Engineer: The target is a bacterial TfoX N-terminal domain-containing protein: MAINEKIAERVRKALTKQKEVEEKKMFGGLCFMVNGKMCICVRDQELMFRIDPKDYESVLEKKKARPMIHNGNLMKGFVFVNVEELKSEKEFEYWIGLALDYNKSAKAAPKKKTTKRRVPAPKKKVKRK

The starting nanobody, numbered sequentially along its chain, is: DVQLVESGGGLVQAGGSLRLSCAASGFTSSNYYEYWGRQAPGKGREWVSFISARRGFTAYASSVKGRFTISRDNAKNTLYLQMNNLKPEDTALYYCAKVPISAPENTPVSWGQGTQVTVSS

Folding the sequences together gives this model.
Amino acid sequence: MAINEKIAERVRKALTKQKEVEEKKMFGGLCFMVNGKMCICVRDQELMFRIDPKDYESVLEKKKARPMIHNGNLMKGFVFVNVEELKSEKEFEYWIGLALDYNKSAKAAPKKKTTKRRVPAPKKKVKRK
Amino acid sequence: DVQLVESGGGLVQAGGSLRLSCAASGFTSSNYYEYWGRQAPGKGREWVSFISARRGFTAYASSVKGRFTISRDNAKNTLYLQMNNLKPEDTALYYCAKVPISAPENTPVSWGQGTQVTVSS
């Protein structure tokens, strides 16, 4: 079980004022989708927050947080915070606030109006190394 | 691109200490986010420690917090991991990574080849 249920309930309570909240298992934890966009993900020992990419670097240089690496790639705007850093309500509310602020101001990813376009497969002479 | 070579691994008894080094070559002008990760046999990759690019803020996986210390010597282009009070569950291939702070979203992370740490009970 990779979900901290105590923290998940704490997040659930913090999100009660949000209009549409959906819980989904992904990113190795329980993710809270707020208004159709991933907002917060709860794991066993860490929470992931989606924050404004413009704030990303400054947050990493002043808070005990780390970047998300997903499937070998850097995911800007996503940070992990150890649950031990969230024991105080002040720190918890700070992170919830950052995530909700981004969630409110972020637009859904622009929907492409064009129909799907099949992307030609790149030439793959050697698949593994 | 930066090439990374980890060293300092070995066989150590439980309770012992090791210091890992990650030497970088191929100098660039970027500041980097720097990481240690590990992979035990039959398990997926696990994040261990992080140090931020400019001010050196550190973060640790809960399993190693209080026992491991990440540090960086920019003059030597070297990242370190001091591992104290080692436990058998710390047995793994340890590897480092550097990611430029200016890297675009979805930039693939490059890791070194790794250095083996084996902790006997």

Analyst: All structures and outcomes here are inferred from computer predictions, not measured.

Engineer: The first design changes S to A at position 102 in the binder's CDR3, where serine only grazes target K76. How would you characterise the outcome?

Analyst: Predicted binding is unchanged, so the parent sequence stays. A102 grazes target E57 and K76, which suggests the hydroxyl contributes little.

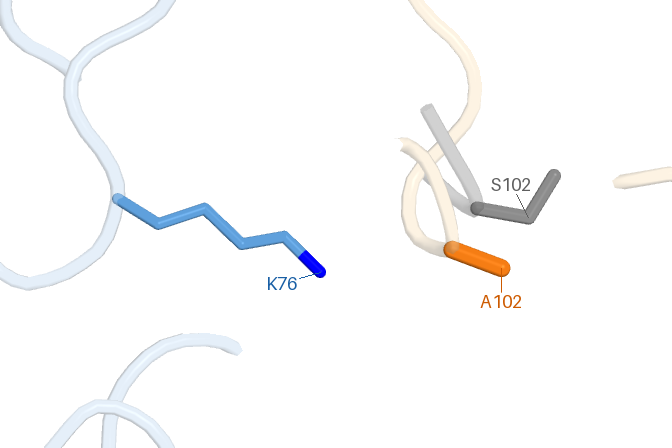
S to A at position 102 beside target K76, with the old side chain gray, the new one orange and target residues blue. The close-ups each come from a single predicted structure, whose polar contacts are dashed; the text goes by what most predictions agree on, which may be fewer bonds.

Engineer: Next come N to D at position 106 and T to S at position 107. Both old residues form backbone-to-backbone hydrogen bonds with target L74. Does the pair help, hurt or stay neutral?

Analyst: It is neutral in the prediction and isn't carried forward. Both bonds persist, probably because main-chain pairing tolerates such similar side chains.

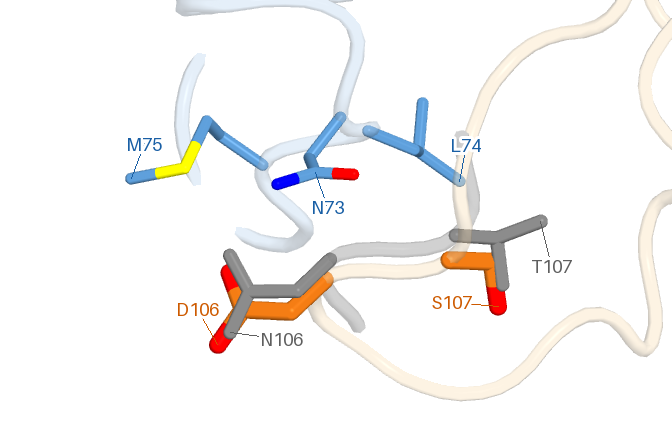
N to D at position 106 and T to S at position 107, with target N73, L74 and M75.

Engineer: Take T to F at position 107, where threonine pairs with target L74's backbone. Does this design bind more tightly than the parent sequence?

Analyst: Yes, it is predicted to, and it becomes the parent sequence. F107 keeps the backbone bond and also packs against target L74. The ring probably supplies hydrophobic contact that threonine and serine are too small to offer. Elsewhere, binder Y35 gains a hydrogen bond to target P67's backbone, while binder S52 loses one to target E61.

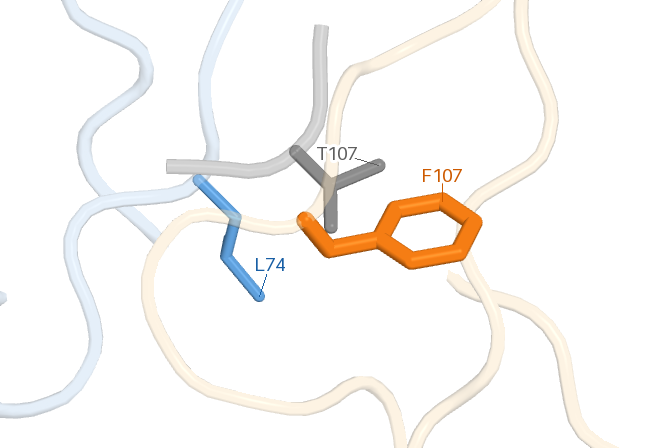
T to F at position 107, with target L74.

Engineer: What's the likely effect of V to I at position 99 with N to G at position 106? Binder V99 rests against target L74, and N106 bonds to that leucine's backbone.

Analyst: Likely a gain in binding, so both join the parent sequence. I99 reaches target I69 as well as L74, G106 keeps the backbone bond, and binder Y35 gains a hydrogen bond to target R66. Isoleucine may fill more hydrophobic space, or glycine may ease the loop's turn, but their effects can't be separated.

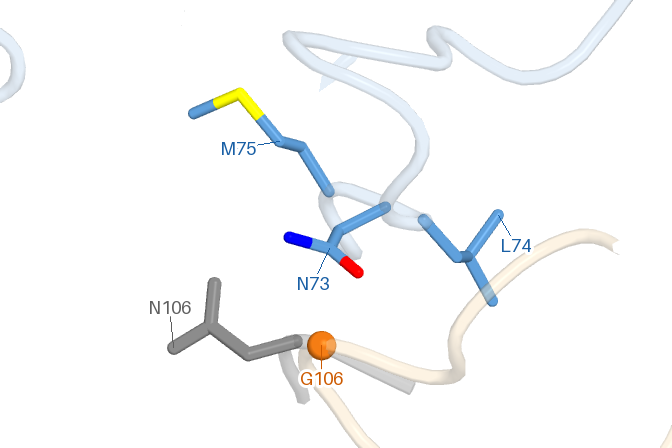
N to G at position 106, with target N73, L74 and M75.

Engineer: In CDR2, binder F57 lies against target K64 and A65. Would you keep or drop F to T at position 57?

Analyst: Keep it in the parent sequence; predicted binding improves. T57 hydrogen-bonds to the backbone of target E61, and binder S52 regains its bond to that residue. Binder F50 also gains contact with target L60, and binder W47 a hydrogen bond to target E46. A smaller, polar side chain may let CDR2 settle more snugly.

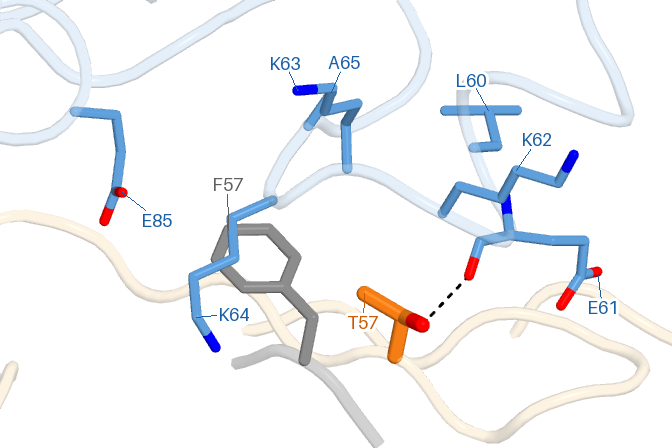
F to T at position 57, with target L60 through A65 and E85.

Engineer: Binder S52 now both touches and hydrogen-bonds to target E61. Characterise the outcome of S to I at position 52.

Analyst: Predicted binding is severely impaired, and serine stays. I52 only brushes target L60 and E61. Binder A53 loses its backbone bond to E61, and binder F50 loses contact with target L60 and P67. The branched side chain lacks a hydroxyl and probably crowds the loop away from the glutamate.

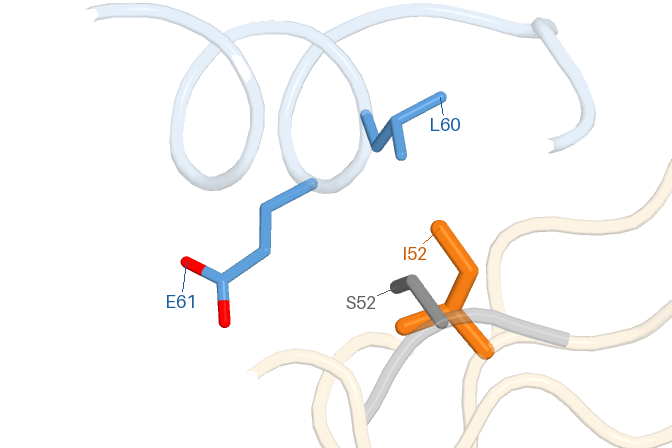
S to I at position 52, with target L60 and E61.

Engineer: Binder I101, in CDR3, scarcely reaches target E57. How do you rate I to V at position 101?

Analyst: Neutral for computed binding, so the parent sequence keeps isoleucine. V101 sits more closely against target E57, but a small hydrophobic group probably gains little from a charged neighbour.

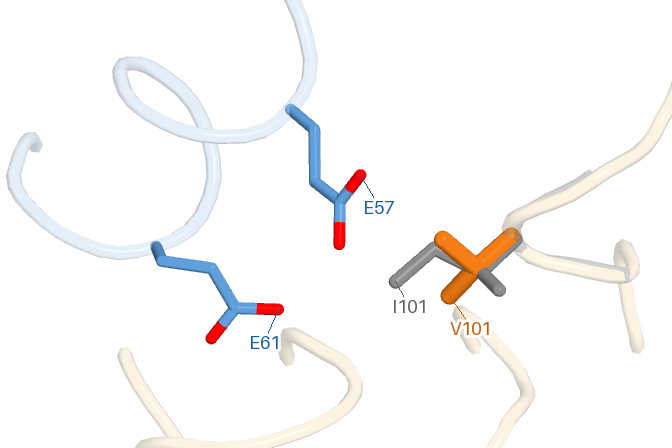
I to V at position 101, with target E57 and E61.

Engineer: Binder R55 leans on target E61 and bonds to it through its own backbone. Does R to K at position 55 give tighter binding?

Analyst: No, it is expected to bind just as tightly, and the parent sequence stands. K55 makes the same contacts, which apparently don't need arginine's guanidinium group.

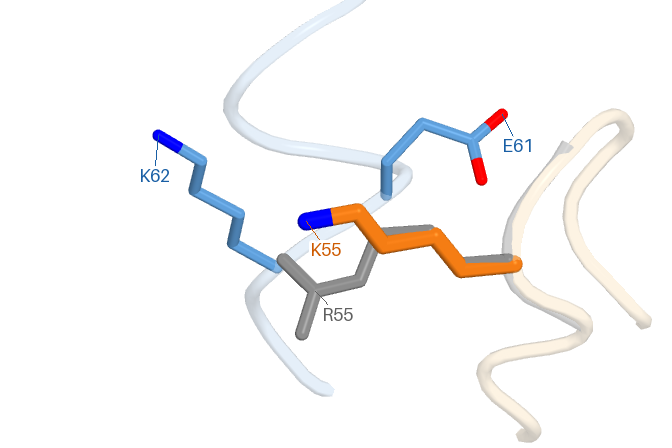
R to K at position 55, with target E61 and K62.

Engineer: What's the likely effect of S to N at position 52, replacing the serine that hydrogen-bonds to target E61?

Analyst: Likely a large loss in predicted binding, so serine remains. N52 bonds to target L60's backbone instead. Binder A53 and R54 lose their backbone bonds to target E61, although R54 gains a salt bridge with it. Since polar asparagine and hydrophobic isoleucine both fare badly, size is probably the shared problem.

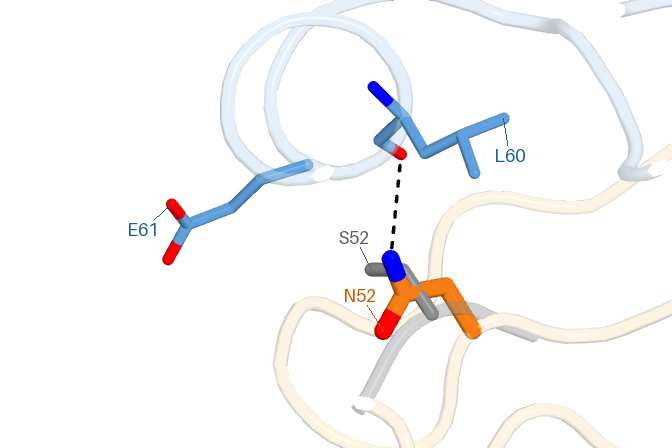
S to N at position 52, with target L60 and E61.

Engineer: Binder F50 nestles against target L60, A65, R66 and P67. Would you keep or drop F to Y at position 50?

Analyst: Drop it; modelled binding suffers. Y50 retains only target R66 and P67, and binder W47 loses its hydrogen bond to target E46. The added hydroxyl may fit poorly against the nonpolar side chains of target L60 and A65.

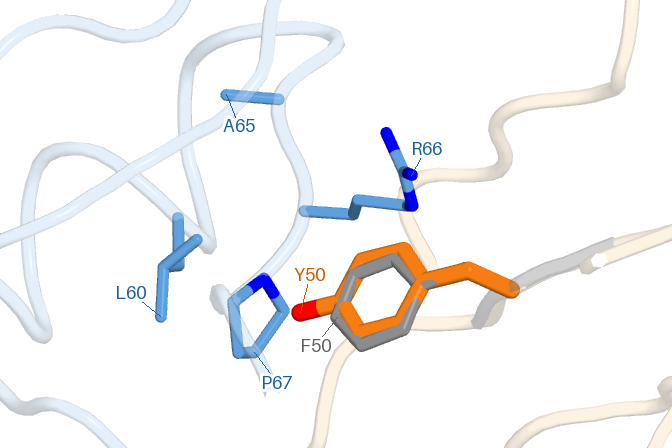
F to Y at position 50, with the old binder laid onto the new pose beside target L60, A65, R66 and P67.

Engineer: Characterise I to V at position 101 together with F to Y at position 107. Binder I101 grazes target E57, while binder F107 has both packing and a backbone bond with target L74.

Analyst: Computed binding is unchanged, and neither substitution is adopted. V101 rests against target E57, and Y107 preserves both interactions with target L74. Either aromatic ring seems able to cover that leucine.

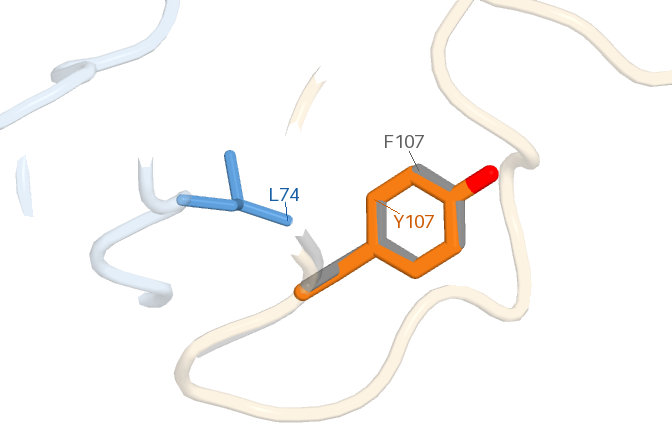
F to Y at position 107, with target L74.

Engineer: Rate F to L at position 50 with V to A at position 109. Binder F50 contacts target L60, A65, R66 and P67. Binder V109 touches target I69 and pairs backbones with target G72.

Analyst: The pair hurts predicted binding badly and is dropped. The binder can't be placed reliably, so its new contacts are unknown. Shrinking both side chains may remove too much hydrophobic packing, but neither can be blamed alone.

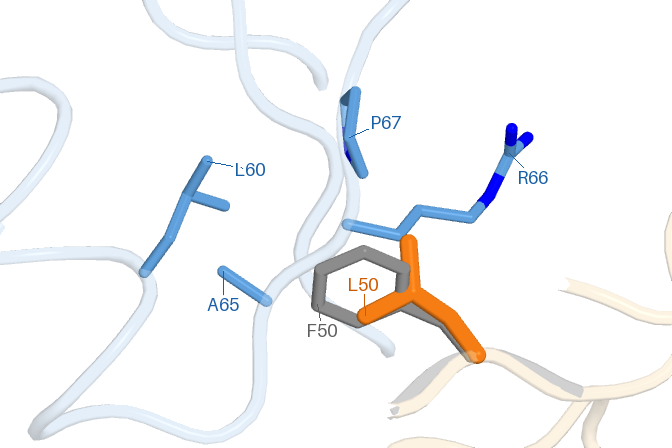
F to L at position 50, with the variant laid onto the earlier design's pose beside target L60, A65, R66 and P67.

Engineer: Binder A53 bonds through its backbone to target E61, and binder I101 skims target E57. Does A to G at position 53 with I to V at position 101 tighten binding?

Analyst: No, binding is predicted to be weaker, so the parent sequence stays. G53 keeps the bond and V101 contacts target E57, but packing is lost between binder R54 and target E61, and between binder F107 and target L74. Valine alone is neutral, which points to glycine, perhaps because it loosens CDR2.

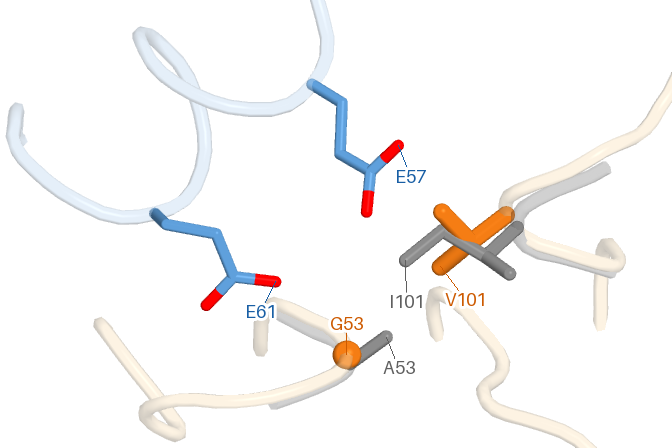
A to G at position 53 and I to V at position 101, with target E57 and E61.

Engineer: What's the likely effect of R to Q at position 55, given the arginine's packing and backbone bond with target E61?

Analyst: Likely no real change, and it isn't carried forward. Q55 keeps both contacts, though binder W47 loses its hydrogen bond to target E46. Positive charge appears unnecessary at position 55.

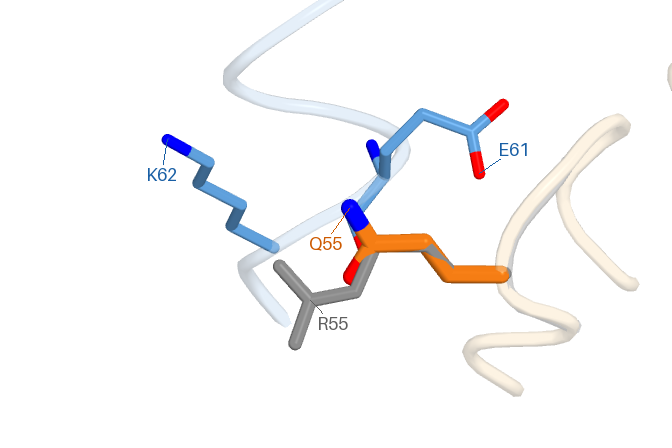
R to Q at position 55, with target E61 and K62.

Engineer: Would you keep or drop Y to E at position 35 with R to K at position 55? Binder Y35, in CDR1, lies against target I69, and binder R55 touches and bonds to target E61.

Analyst: Keep it as the parent sequence; predicted binding improves. K55 preserves the old contacts, while E35 only skims target R66, P67 and I69. Binder S62 gains a hydrogen bond to target N82, while binder Y60 and W47 lose theirs to target N82 and E46, respectively. Lysine alone is neutral, so glutamate is the likelier cause. The contacts don't explain the gain, though attraction to target R66 is possible.

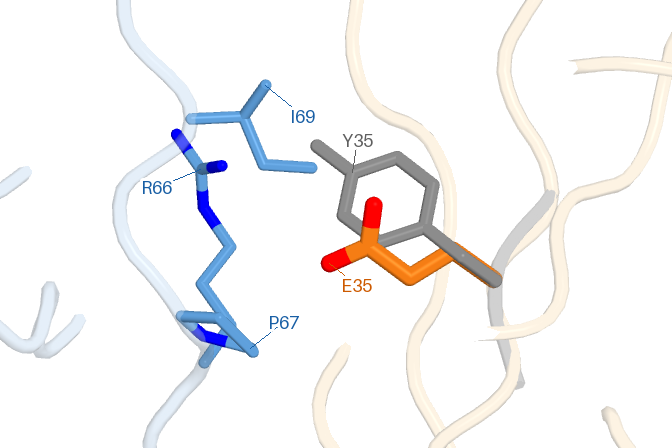
Y to E at position 35, with the old binder laid onto the new pose beside target R66, P67 and I69.

Engineer: Which design is best overall?

Analyst: That one, which is predicted to bind far better than the start. It carries E35, K55, T57, I99, G106 and F107: DVQLVESGGGLVQAGGSLRLSCAASGFTSSNYYEEWGRQAPGKGREWVSFISARKGTTAYASSVKGRFTISRDNAKNTLYLQMNNLKPEDTALYYCAKIPISAPEGFPVSWGQGTQVTVSS

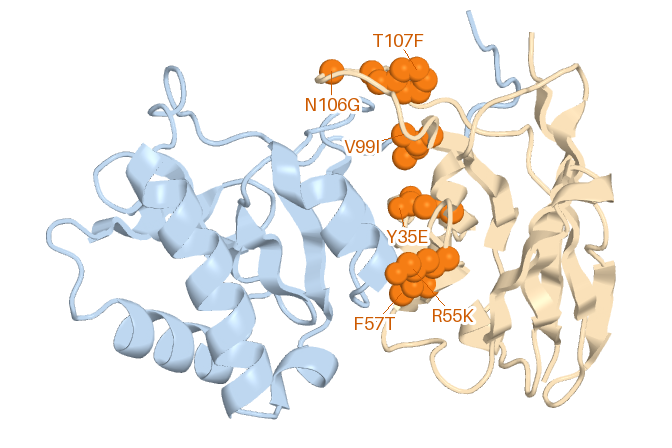
The final complex, with the target pale blue, the binder pale orange and side chains that differ from the start as orange spheres.

Engineer: What does this target want from a binder?

Analyst: The predictions favor a CDR2 that fits closely around target E61, with a small serine at 52, threonine at 57 and backbone bonds from 53 through 55. Position 55 accepts arginine, lysine or glutamine. Phenylalanine at 50 suits the patch formed by target L60, A65, R66 and P67.

In CDR3, they favor backbone pairing with target L74 and G72, an aromatic ring at 107 over L74, and hydrophobic I99 and V109 against target I69. Binder positions 101 and 102 tolerate conservative substitutions. In CDR1, glutamate appears preferable to tyrosine at 35. The final model also has salt bridges from binder R54 to target E57 and from binder K65 to target E84 and E85, though no substitution tests them.

The predictions argue against larger side chains at 52, tyrosine at 50, shrinking 50 and 109 together, and probably glycine at 53.